User: The target is the antitoxin PezA from Bacillota, possibly just one domain of it: MYKRIKELRKALHFTQQEFADRIGIKRNTIANYETGRNEPIDAVISLICKEFNVNERWLRTGEGEMFLQMTRDEEIAAFIGGALAKETDSFKKRFISMLARLKESDWEVLERMVAGIKKD

The starting antibody Fv is: VH: EVQLVESGGGLVQPGGSLRLSCAASGFIFSGYSTHWVRQAPGKGLEWVASISNDDGYTSYADSVKGRFTISADTSKNTAYLQMNSLRAEDTAVYYCARLSKVSAFYWGQGTLVTVSS VL: DIQMTQSPSSLSASVGDRVTITCRASQSIYKALAWYQQKPGKAPKLLIYSASNLQSGVPSRFSGSRSGTDFTLTISSLQPEDFATYYCQQYLRLPYTFGQGTKVEIK

This is the structural model for those sequences.
């Protein structure tokens, strides 16, 4: 992970100070992350990924592309739009229709079920 | 306070060269990157080049690659844009800029470069 | 590269009018969008950063919003000093790109 933090900062063309400023931590803390002396906690990893639109799987494991093409909301919108654009009744269309009928309590259950995906 | 002062603009013929300077004050120069952004007369803004003042890492817009070189001298708190093989379409006001803490730009006042026969 | 499409290219308005300018990114930039005001012969001036945060010293009549990849600058009650050209800019990553600009003129 520490090598990819440096790769990300270089790809954004930030100095350590500029990178630290953007995420609200000290420059020296970024320096320690980039050497592997300290490992960022999950909250810091999430903040980096949110602020710079970074693929969390890539940052943690190296899998996939460095940058997301879309935010989470935009990924959901594109998924919904793609599924609805098909003229045939598909599993994706039926699944989206089911999601649209969920109560807020159902969404809480769903959130717990997919929490393991976030850890990946 | 943060100040960026560009200089070195002027009239030059096509194929000519010009060197712009960006004198910086009010911040630790080596802690930041310097960016050049240009604006052709009556037109919009175009990012041109960037340098990390600390380690000299550079990036260029495709429209200027191979012709322009950005550099920084931390002992003088000054960044430079060397412009070679100038073309009429390079005519613009050239701004130097630095990222704020929120990654938006602080801008200099600009210097005019005119490329005309 | 991330393209920024700004509209309208110009508009005419009267003092006191509500003015809305839009900008669309060709791909997700999350909140990494700034709005600048530029008057003739002057450098751009930052108004809004992170899509919706008002820069210090900027009047509260300016506001920004985001819906997906669509961004909006709003001037709630146009003042004489607001006649200028406005630009959006994505600053997620290089190459940094700007909208084409919107010239706000007096009617």
């Amino acid at each position: 992970m520490y090598k990819r933090i440096k790769e990300l900062r270089k790809a954004l063309h930030f100095t350590q100070q500029e990178f630290a400023d953007r995420i609200g931590i000290k420059r020296n803390t970024i320096a320690n992350y980039e050497t592997g002396r300290n490992e960022p906690i999950d909250a810091v990893i999430s903040l980096i990924c949110k602020e710079f639109n970074v693929n969390e799987r890539w940052l943690r494991t190296g899998e996939g592309e460095m940058f997301l093409q879309m935010t989470r909301d935009e990924e959901i919108a594109a998924f919904i739009g793609g599924a609805l654009a098909k003229e045939t009744d598909s599993f994706k269309k039926r699944f989206i229709s089911m999601l649209a009928r969920l109560k807020e309590s159902d969404w809480e259950v769903l959130e717990r079920m997919v929490a393991g995906i976030k850890k990946d | 306070e943060v100040q960026l002062v560009e200089s070195g603009g002027g009239l030059v013929q096509p194929g000519g060269s010009l060197r712009l300077s960006c004198a910086a004050s009010g911040f630790i120069f080596s802690g930041y990157s310097t960016h050049w952004v240009r604006q052709a007369p009556g037109k919009g803004l175009e990012w041109v080049a960037s340098i990390s003042n600390d380690d000299g890492y550079t990036s260029y817009a495709d429209s200027v690659k191979g012709r322009f070189t950005i550099s920084a001298d931390t002992s003088k708190n000054t960044a430079y844009l060397q412009m070679n093989s100038l073309r009429a379409e390079d005519t613009a006001v050239y701004y130097c800029a630095r990222l704020s803490k929120v990654s938006a730009f602080y801008w200099g006042q600009g210097t005019l470069v005119t490329v005309s026969s | 590269d991330i393209q920024m499409t700004q509209s309208p290219s110009s508009l005419s308005a009267s003092v006191g009018d509500r003015v809305t300018i839009t900008c669309r990114a060709s791909q997700s930039i999350y909140k990494a969008l700034a709005w600048y005001q530029q008057k003739p012969g002057k450098a751009p001036k930052l108004l809004i950063y992170s899509a919706s945060n008002l820069q210090s010293g900027v009047p509260s009549r300016f506001s920004g919003s985001r819906s997906g990849t669509d961004f909006t600058l709003t001037i709630s009650s146009l003042q004489p000093e607001d006649f200028a050209t406005y630009y959006c800019q994505q600053y997620l990553r290089l190459p940094y790109t700007f909208g084409q600009g919107t010239k706000v003129e007096i009617k």

Where do they meet?

Expert: The heavy chain covers the target from K10 to R22, while the light chain reaches H13, R22, K50 to N53 and F67. Binder residues carry H: or L:, target residues have no prefix, and numbering runs sequentially along each chain. All structures and binding outcomes here are predictions, with no experiments behind them.

User: What does H:G31→H/H:V102→H do, in CDR-H1 and CDR-H3?

Expert: It outperforms the start in silico and becomes the working design. H:H31 keeps glycine's backbone hydrogen bond to T15 and adds packing against Q17 and R27. Position H:102 only grazes R22 either way, so H:H31 is the likelier contributor, though neither change is tested alone.

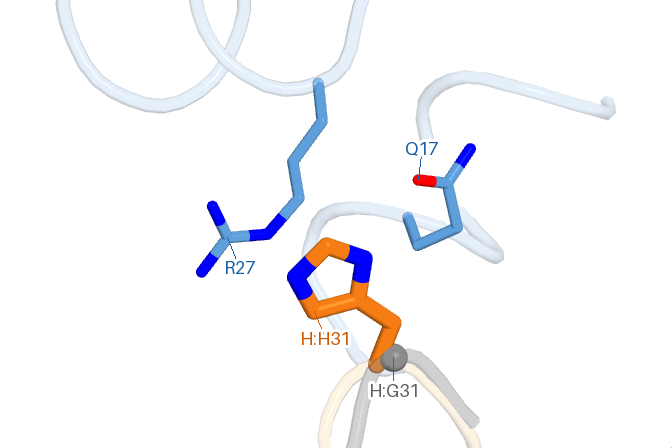
H:G31→H beside Q17 and R27, with the old binder overlaid on the new pose, the old residue gray, the new orange and the target blue. Each close-up shows one of several predicted models, with close polar atoms joined by dashes; the text goes by what most predictions agree on, which may be fewer bonds.

User: And H:K101→A, in CDR-H3?

Expert: Predicted binding is about level, so the working design stands. Alanine rests against D21 as lysine does, although H:D54 loses touch with T15. Lysine's charge seems to add little here.

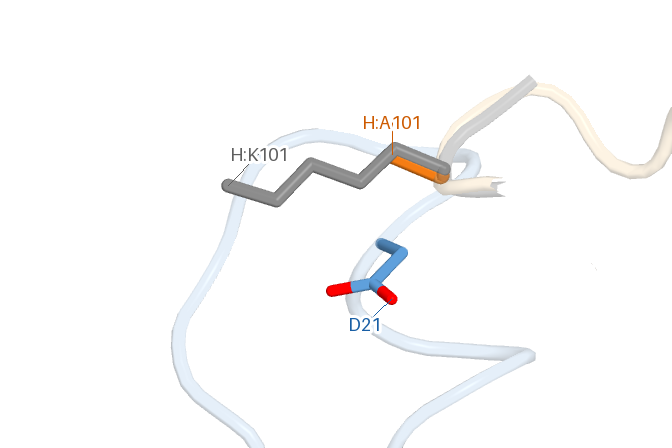
H:K101→A next to D21.

User: What about H:L99→R, in the same loop?

Expert: This is predicted to improve binding, and it is carried forward. Arginine retains leucine's packing on F14 and E18, adding a salt bridge to E18 and hydrogen bonds to the L12 and H13 backbone. Its long stem and positive tip appear to suit a spot that is both greasy and acidic. H:S50 and H:Y57 also gain contacts.

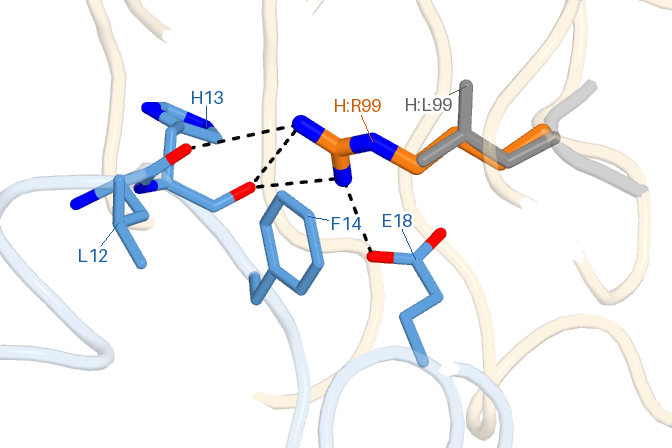
H:L99→R among L12, H13, F14 and E18.

User: How does H:Y57→S/H:R99→Y fare, in CDR-H2 and CDR-H3?

Expert: It underperforms the working design in silico and is dropped. H:Y99 still lies against F14 and E18, but without arginine's salt bridge or hydrogen bonds. H:S57 barely reaches K10 and gives up tyrosine's contacts with H13. Either change could be responsible.

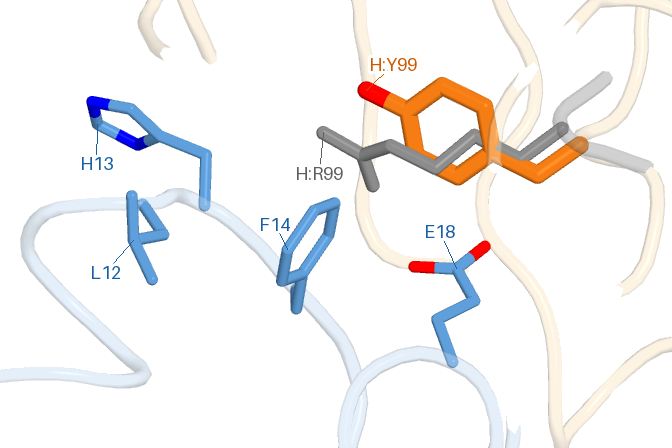
H:R99→Y with L12, H13, F14 and E18.

User: What comes of H:S52→L/L:A32→N, in CDR-H2 and CDR-L1?

Expert: A predicted gain, and both changes join the working design. H:L52 trades a backbone hydrogen bond to H13 for packing across H13, F14 and T15. Where alanine only brushes R22, L:N32 hydrogen-bonds to it and to the E51 backbone. Both plausibly help, despite a lost H:S59 bond to H13 and lost L:Y91 packing on R22.

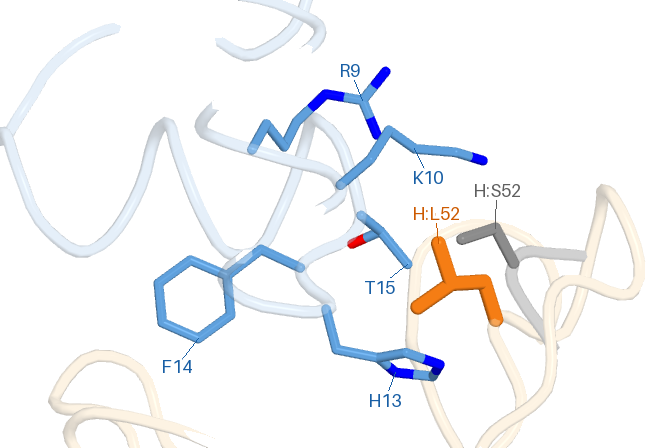
H:S52→L near H13, F14 and T15.

User: And H:S103→Y/L:R93→K, in the two CDR3 loops?

Expert: The pair brings a large predicted loss and is discarded. H:Y103 exchanges serine's hydrogen bond to R22 for packing on F14 and E18 and bonds to the E18 and F19 backbone. L:K93 loses arginine's contact with F67, while L:S28 lets go of N53 and L:Y30 of K50. The bulky ring may be displacing the light chain.

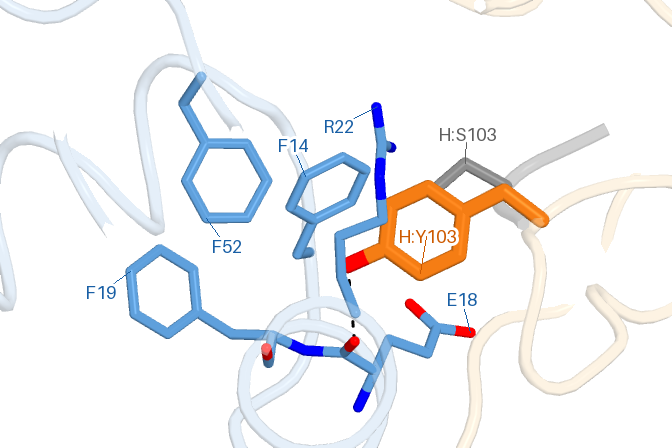
H:S103→Y among F14, E18, F19, R22 and F52.

User: What about H:S103→K/L:Y96→M, in those same loops?

Expert: This is predicted to impair binding, so it is not kept. Serine's hold on R22 disappears, and lysine finds no stable partner, perhaps because it is long and shares R22's charge. L:M96 loses tyrosine's faint contact with L12 and F14, so it may share the blame.

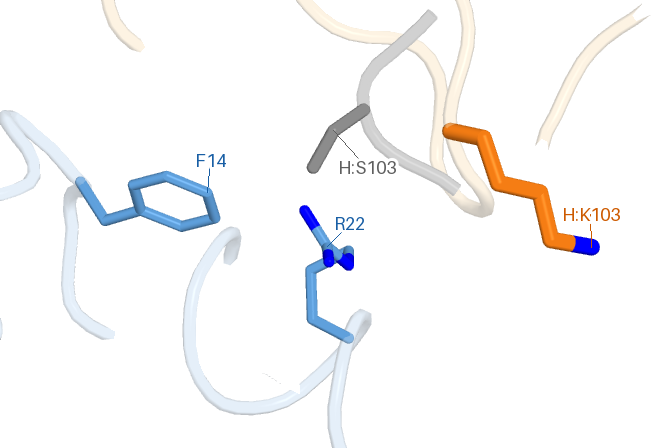
H:S103→K with F14 and R22.

User: How does H:S33→L/H:K101→Y do, in CDR-H1 and CDR-H3?

Expert: It underperforms in silico and is set aside. H:L33 keeps the backbone bond to E18 and packs against H13 and F14, but lacks serine's hydroxyl bond to E18. H:L52 also loses F14 and T15, which suggests crowding. H:Y101 touches D21 as lysine does, leaving H:L33 the stronger suspect.

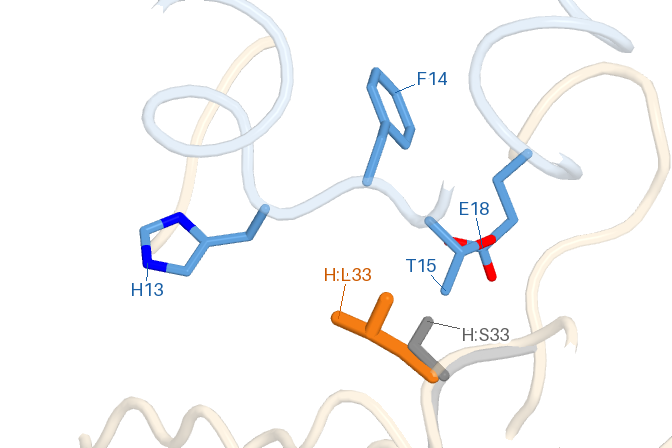
H:S33→L near H13, F14, T15 and E18, with the old binder overlaid on the new pose.

User: And H:I51→M/H:S59→R, both in CDR-H2?

Expert: There is no clear predicted difference, and neither is adopted. H:M51 stays as marginal to H13 as isoleucine, and H:R59 leans on H13 as serine does, finding no partner for its charge.

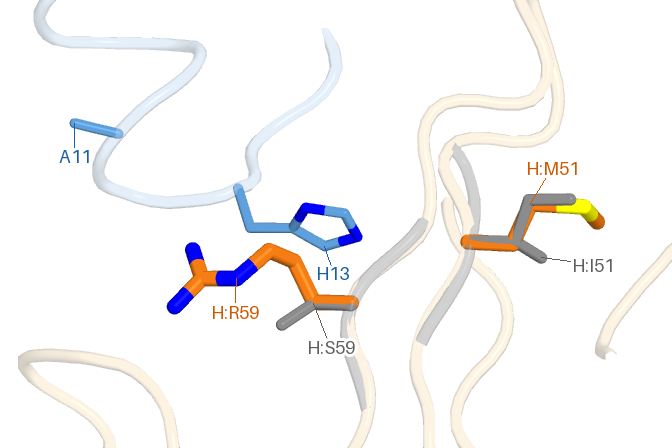
H:I51→M/H:S59→R near A11 and H13, with the old binder overlaid on the new pose.

User: What does H:Y57→G/H:R99→E give?

Expert: A predicted loss, so the working design stays. H:E99 still touches F14, but replaces the salt bridge with a negative charge beside E18, which should repel. H:G57 keeps the backbone bond to H13 while losing the ring's packing on K10 and H13.

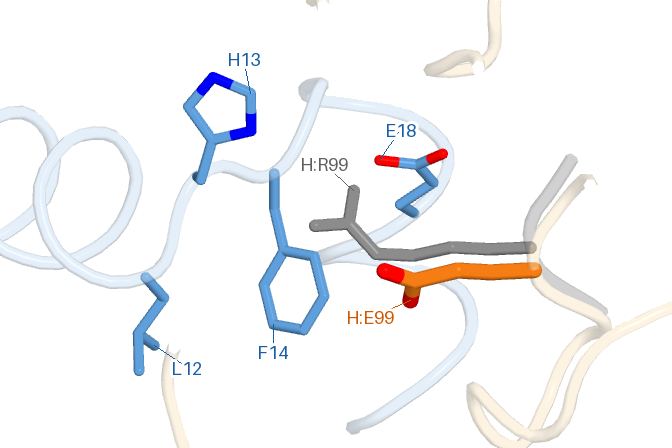
H:R99→E with L12, H13, F14 and E18.

User: What about L:R93→E/L:L94→H, in CDR-L3?

Expert: It performs about equally in silico and is not retained. L:E93 loses the F67 contact, and L:H94 takes over leucine's packing on H13. The L:S28 bonds to N53 and L:Y30 packing on K50 vanish too, so losing those probably cannot alone explain the large drop with H:S103→Y/L:R93→K.

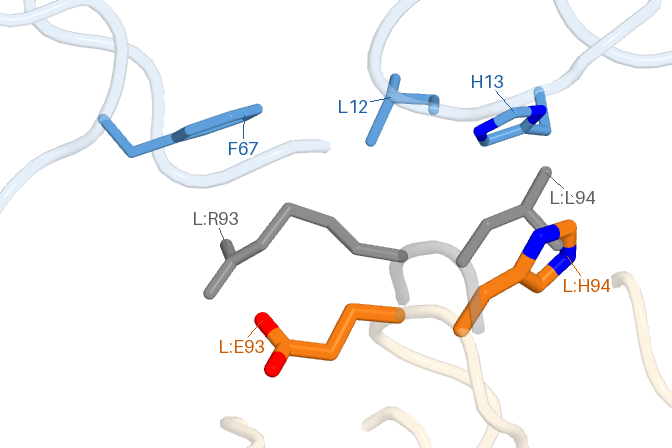
L:R93→E/L:L94→H with L12, H13 and F67.

User: And H:H31→D/H:S103→G?

Expert: Predicted binding holds steady, and the working design is unchanged. H:D31 keeps the T15 and Q17 contacts and turns packing on R27 into a salt bridge. H:G103 loses serine's bond to R22, but the H:H102 backbone forms one instead. The effects may cancel, or both positions may tolerate these residues.

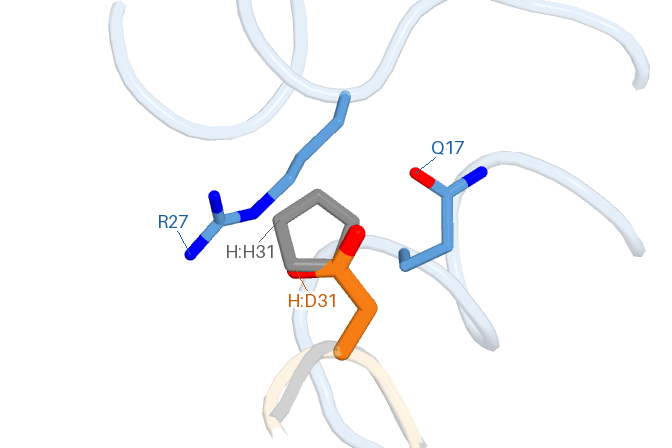
H:H31→D beside Q17 and R27.

User: How about H:H31→W?

Expert: It matches the working design in silico, so histidine stays. Tryptophan makes the same backbone bond to T15 and covers the same Q17 and R27, with no evident benefit from its larger ring.

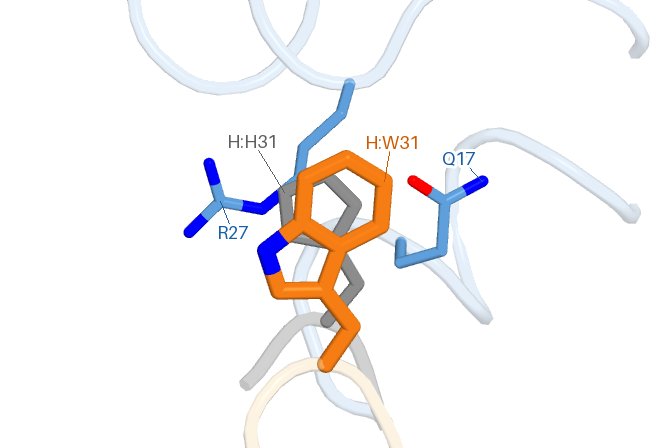
H:H31→W beside Q17 and R27.

User: And H:T58→Q, in CDR-H2?

Expert: The predicted effect is neutral, and threonine remains. Both residues scarcely touch H13, suggesting that this side chain has little part in the interface.

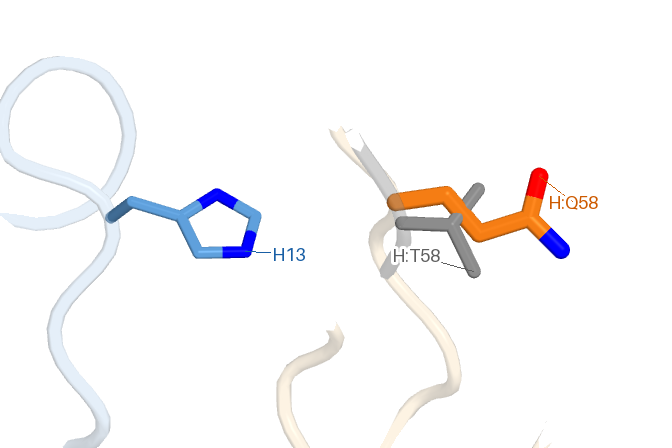
H:T58→Q near H13.

User: What does H:R99→Y/L:R93→I do?

Expert: It is predicted to impair binding and is left behind. H:Y99 again keeps the packing but forfeits the E18 salt bridge and the bond to the H13 backbone. L:I93 loses F67, but so does L:E93 in a neutral round, which points toward H:Y99.

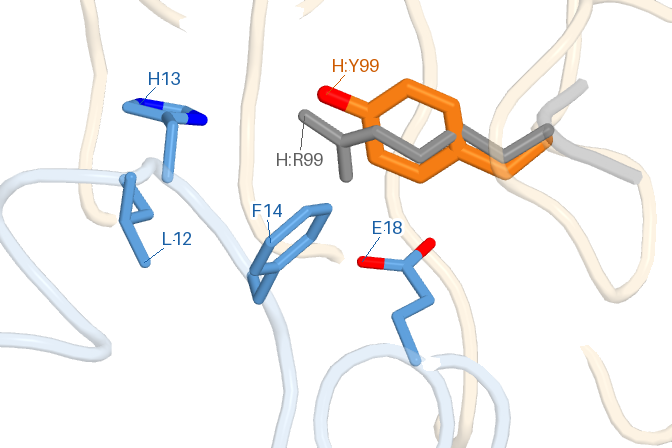
H:R99→Y with L12, H13, F14 and E18.

User: What about H:Y57→G by itself?

Expert: Binding is predicted to be much the same, and tyrosine is kept. Packing on K10 and H13 goes, but the backbone bond to H13 survives and H:S50 adds another hydrogen bond there. The ring looks dispensable, implicating H:R99→E in the earlier paired loss.

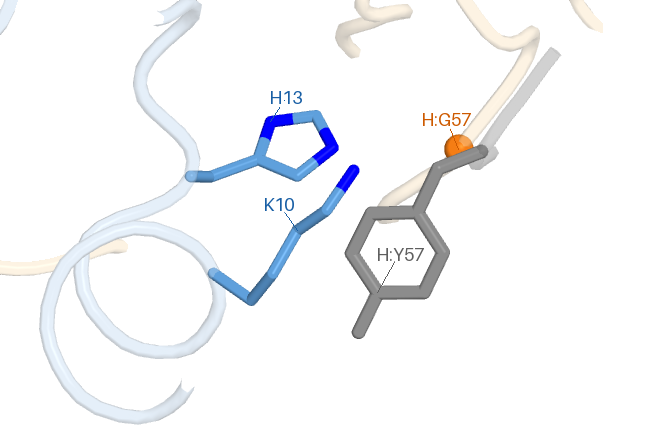
H:Y57→G with K10 and H13.

User: And H:S33→K/L:Y96→W?

Expert: It underperforms by a wide margin in silico and is rejected. H:K33 loses the hydroxyl bond to E18 and bonds to the H13 backbone, while L:W96 presses on H13, where tyrosine only skims L12 and F14. The pose shifts: H:L52 leaves H13 and F14, H:D55 loses its K10 salt bridge, and H:R99 approaches the like-charged R22. Either larger side chain could be forcing the move.

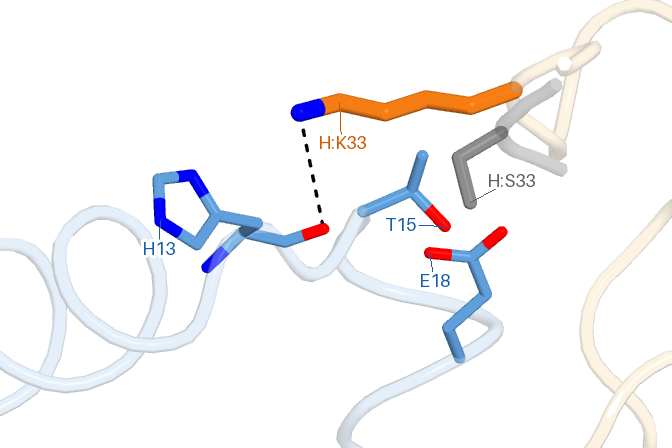
H:S33→K with H13, T15 and E18.

User: Which design comes out best overall?

Expert: The one carrying H:G31→H/H:S52→L/H:L99→R/H:V102→H/L:A32→N, a large predicted gain over the start with a confidently modelled interface: VH: EVQLVESGGGLVQPGGSLRLSCAASGFIFSHYSTHWVRQAPGKGLEWVASILNDDGYTSYADSVKGRFTISADTSKNTAYLQMNSLRAEDTAVYYCARRSKHSAFYWGQGTLVTVSS VL: DIQMTQSPSSLSASVGDRVTITCRASQSIYKNLAWYQQKPGKAPKLLIYSASNLQSGVPSRFSGSRSGTDFTLTISSLQPEDFATYYCQQYLRLPYTFGQGTKVEIK

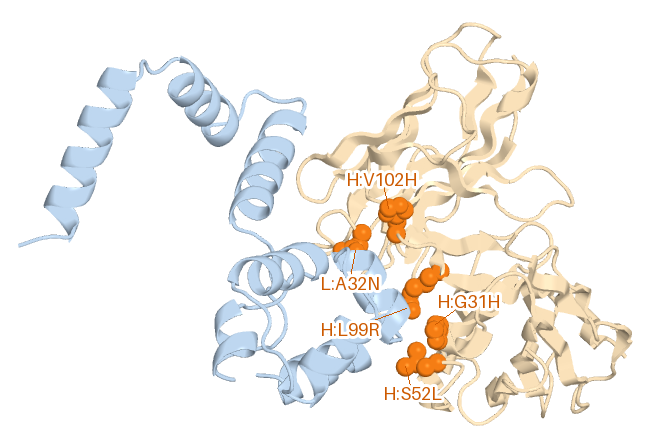
The whole final complex, with the target pale blue, the binder pale orange and side chains that differ from the start as orange spheres.

User: So what does this target want from a binder?

Expert: The predictions favor a close fit around H13, F14, T15 and E18. The clearest preference is arginine at H:99, which combines packing, hydrogen bonding to the target backbone and a salt bridge to E18. Small serines are favored at H:33, bonding to E18, and at H:103, beside R22, where glycine also seems tolerated.

They also favor hydrophobic H:L52 over H13 to T15 together with polar L:N32 facing R22 and E51, though only as a tested pair. H:31 appears to want a side chain reaching Q17 and R27, with histidine, tryptophan and possibly aspartate serving. H:57, H:58 and H:101 look permissive.

The things to avoid are tyrosine or an acid at H:99, long or bulky residues at H:33 and H:103, and perhaps replacing L:Y96, although all these warnings come from paired changes. New contacts bring no predicted benefit when they disturb the fit around them.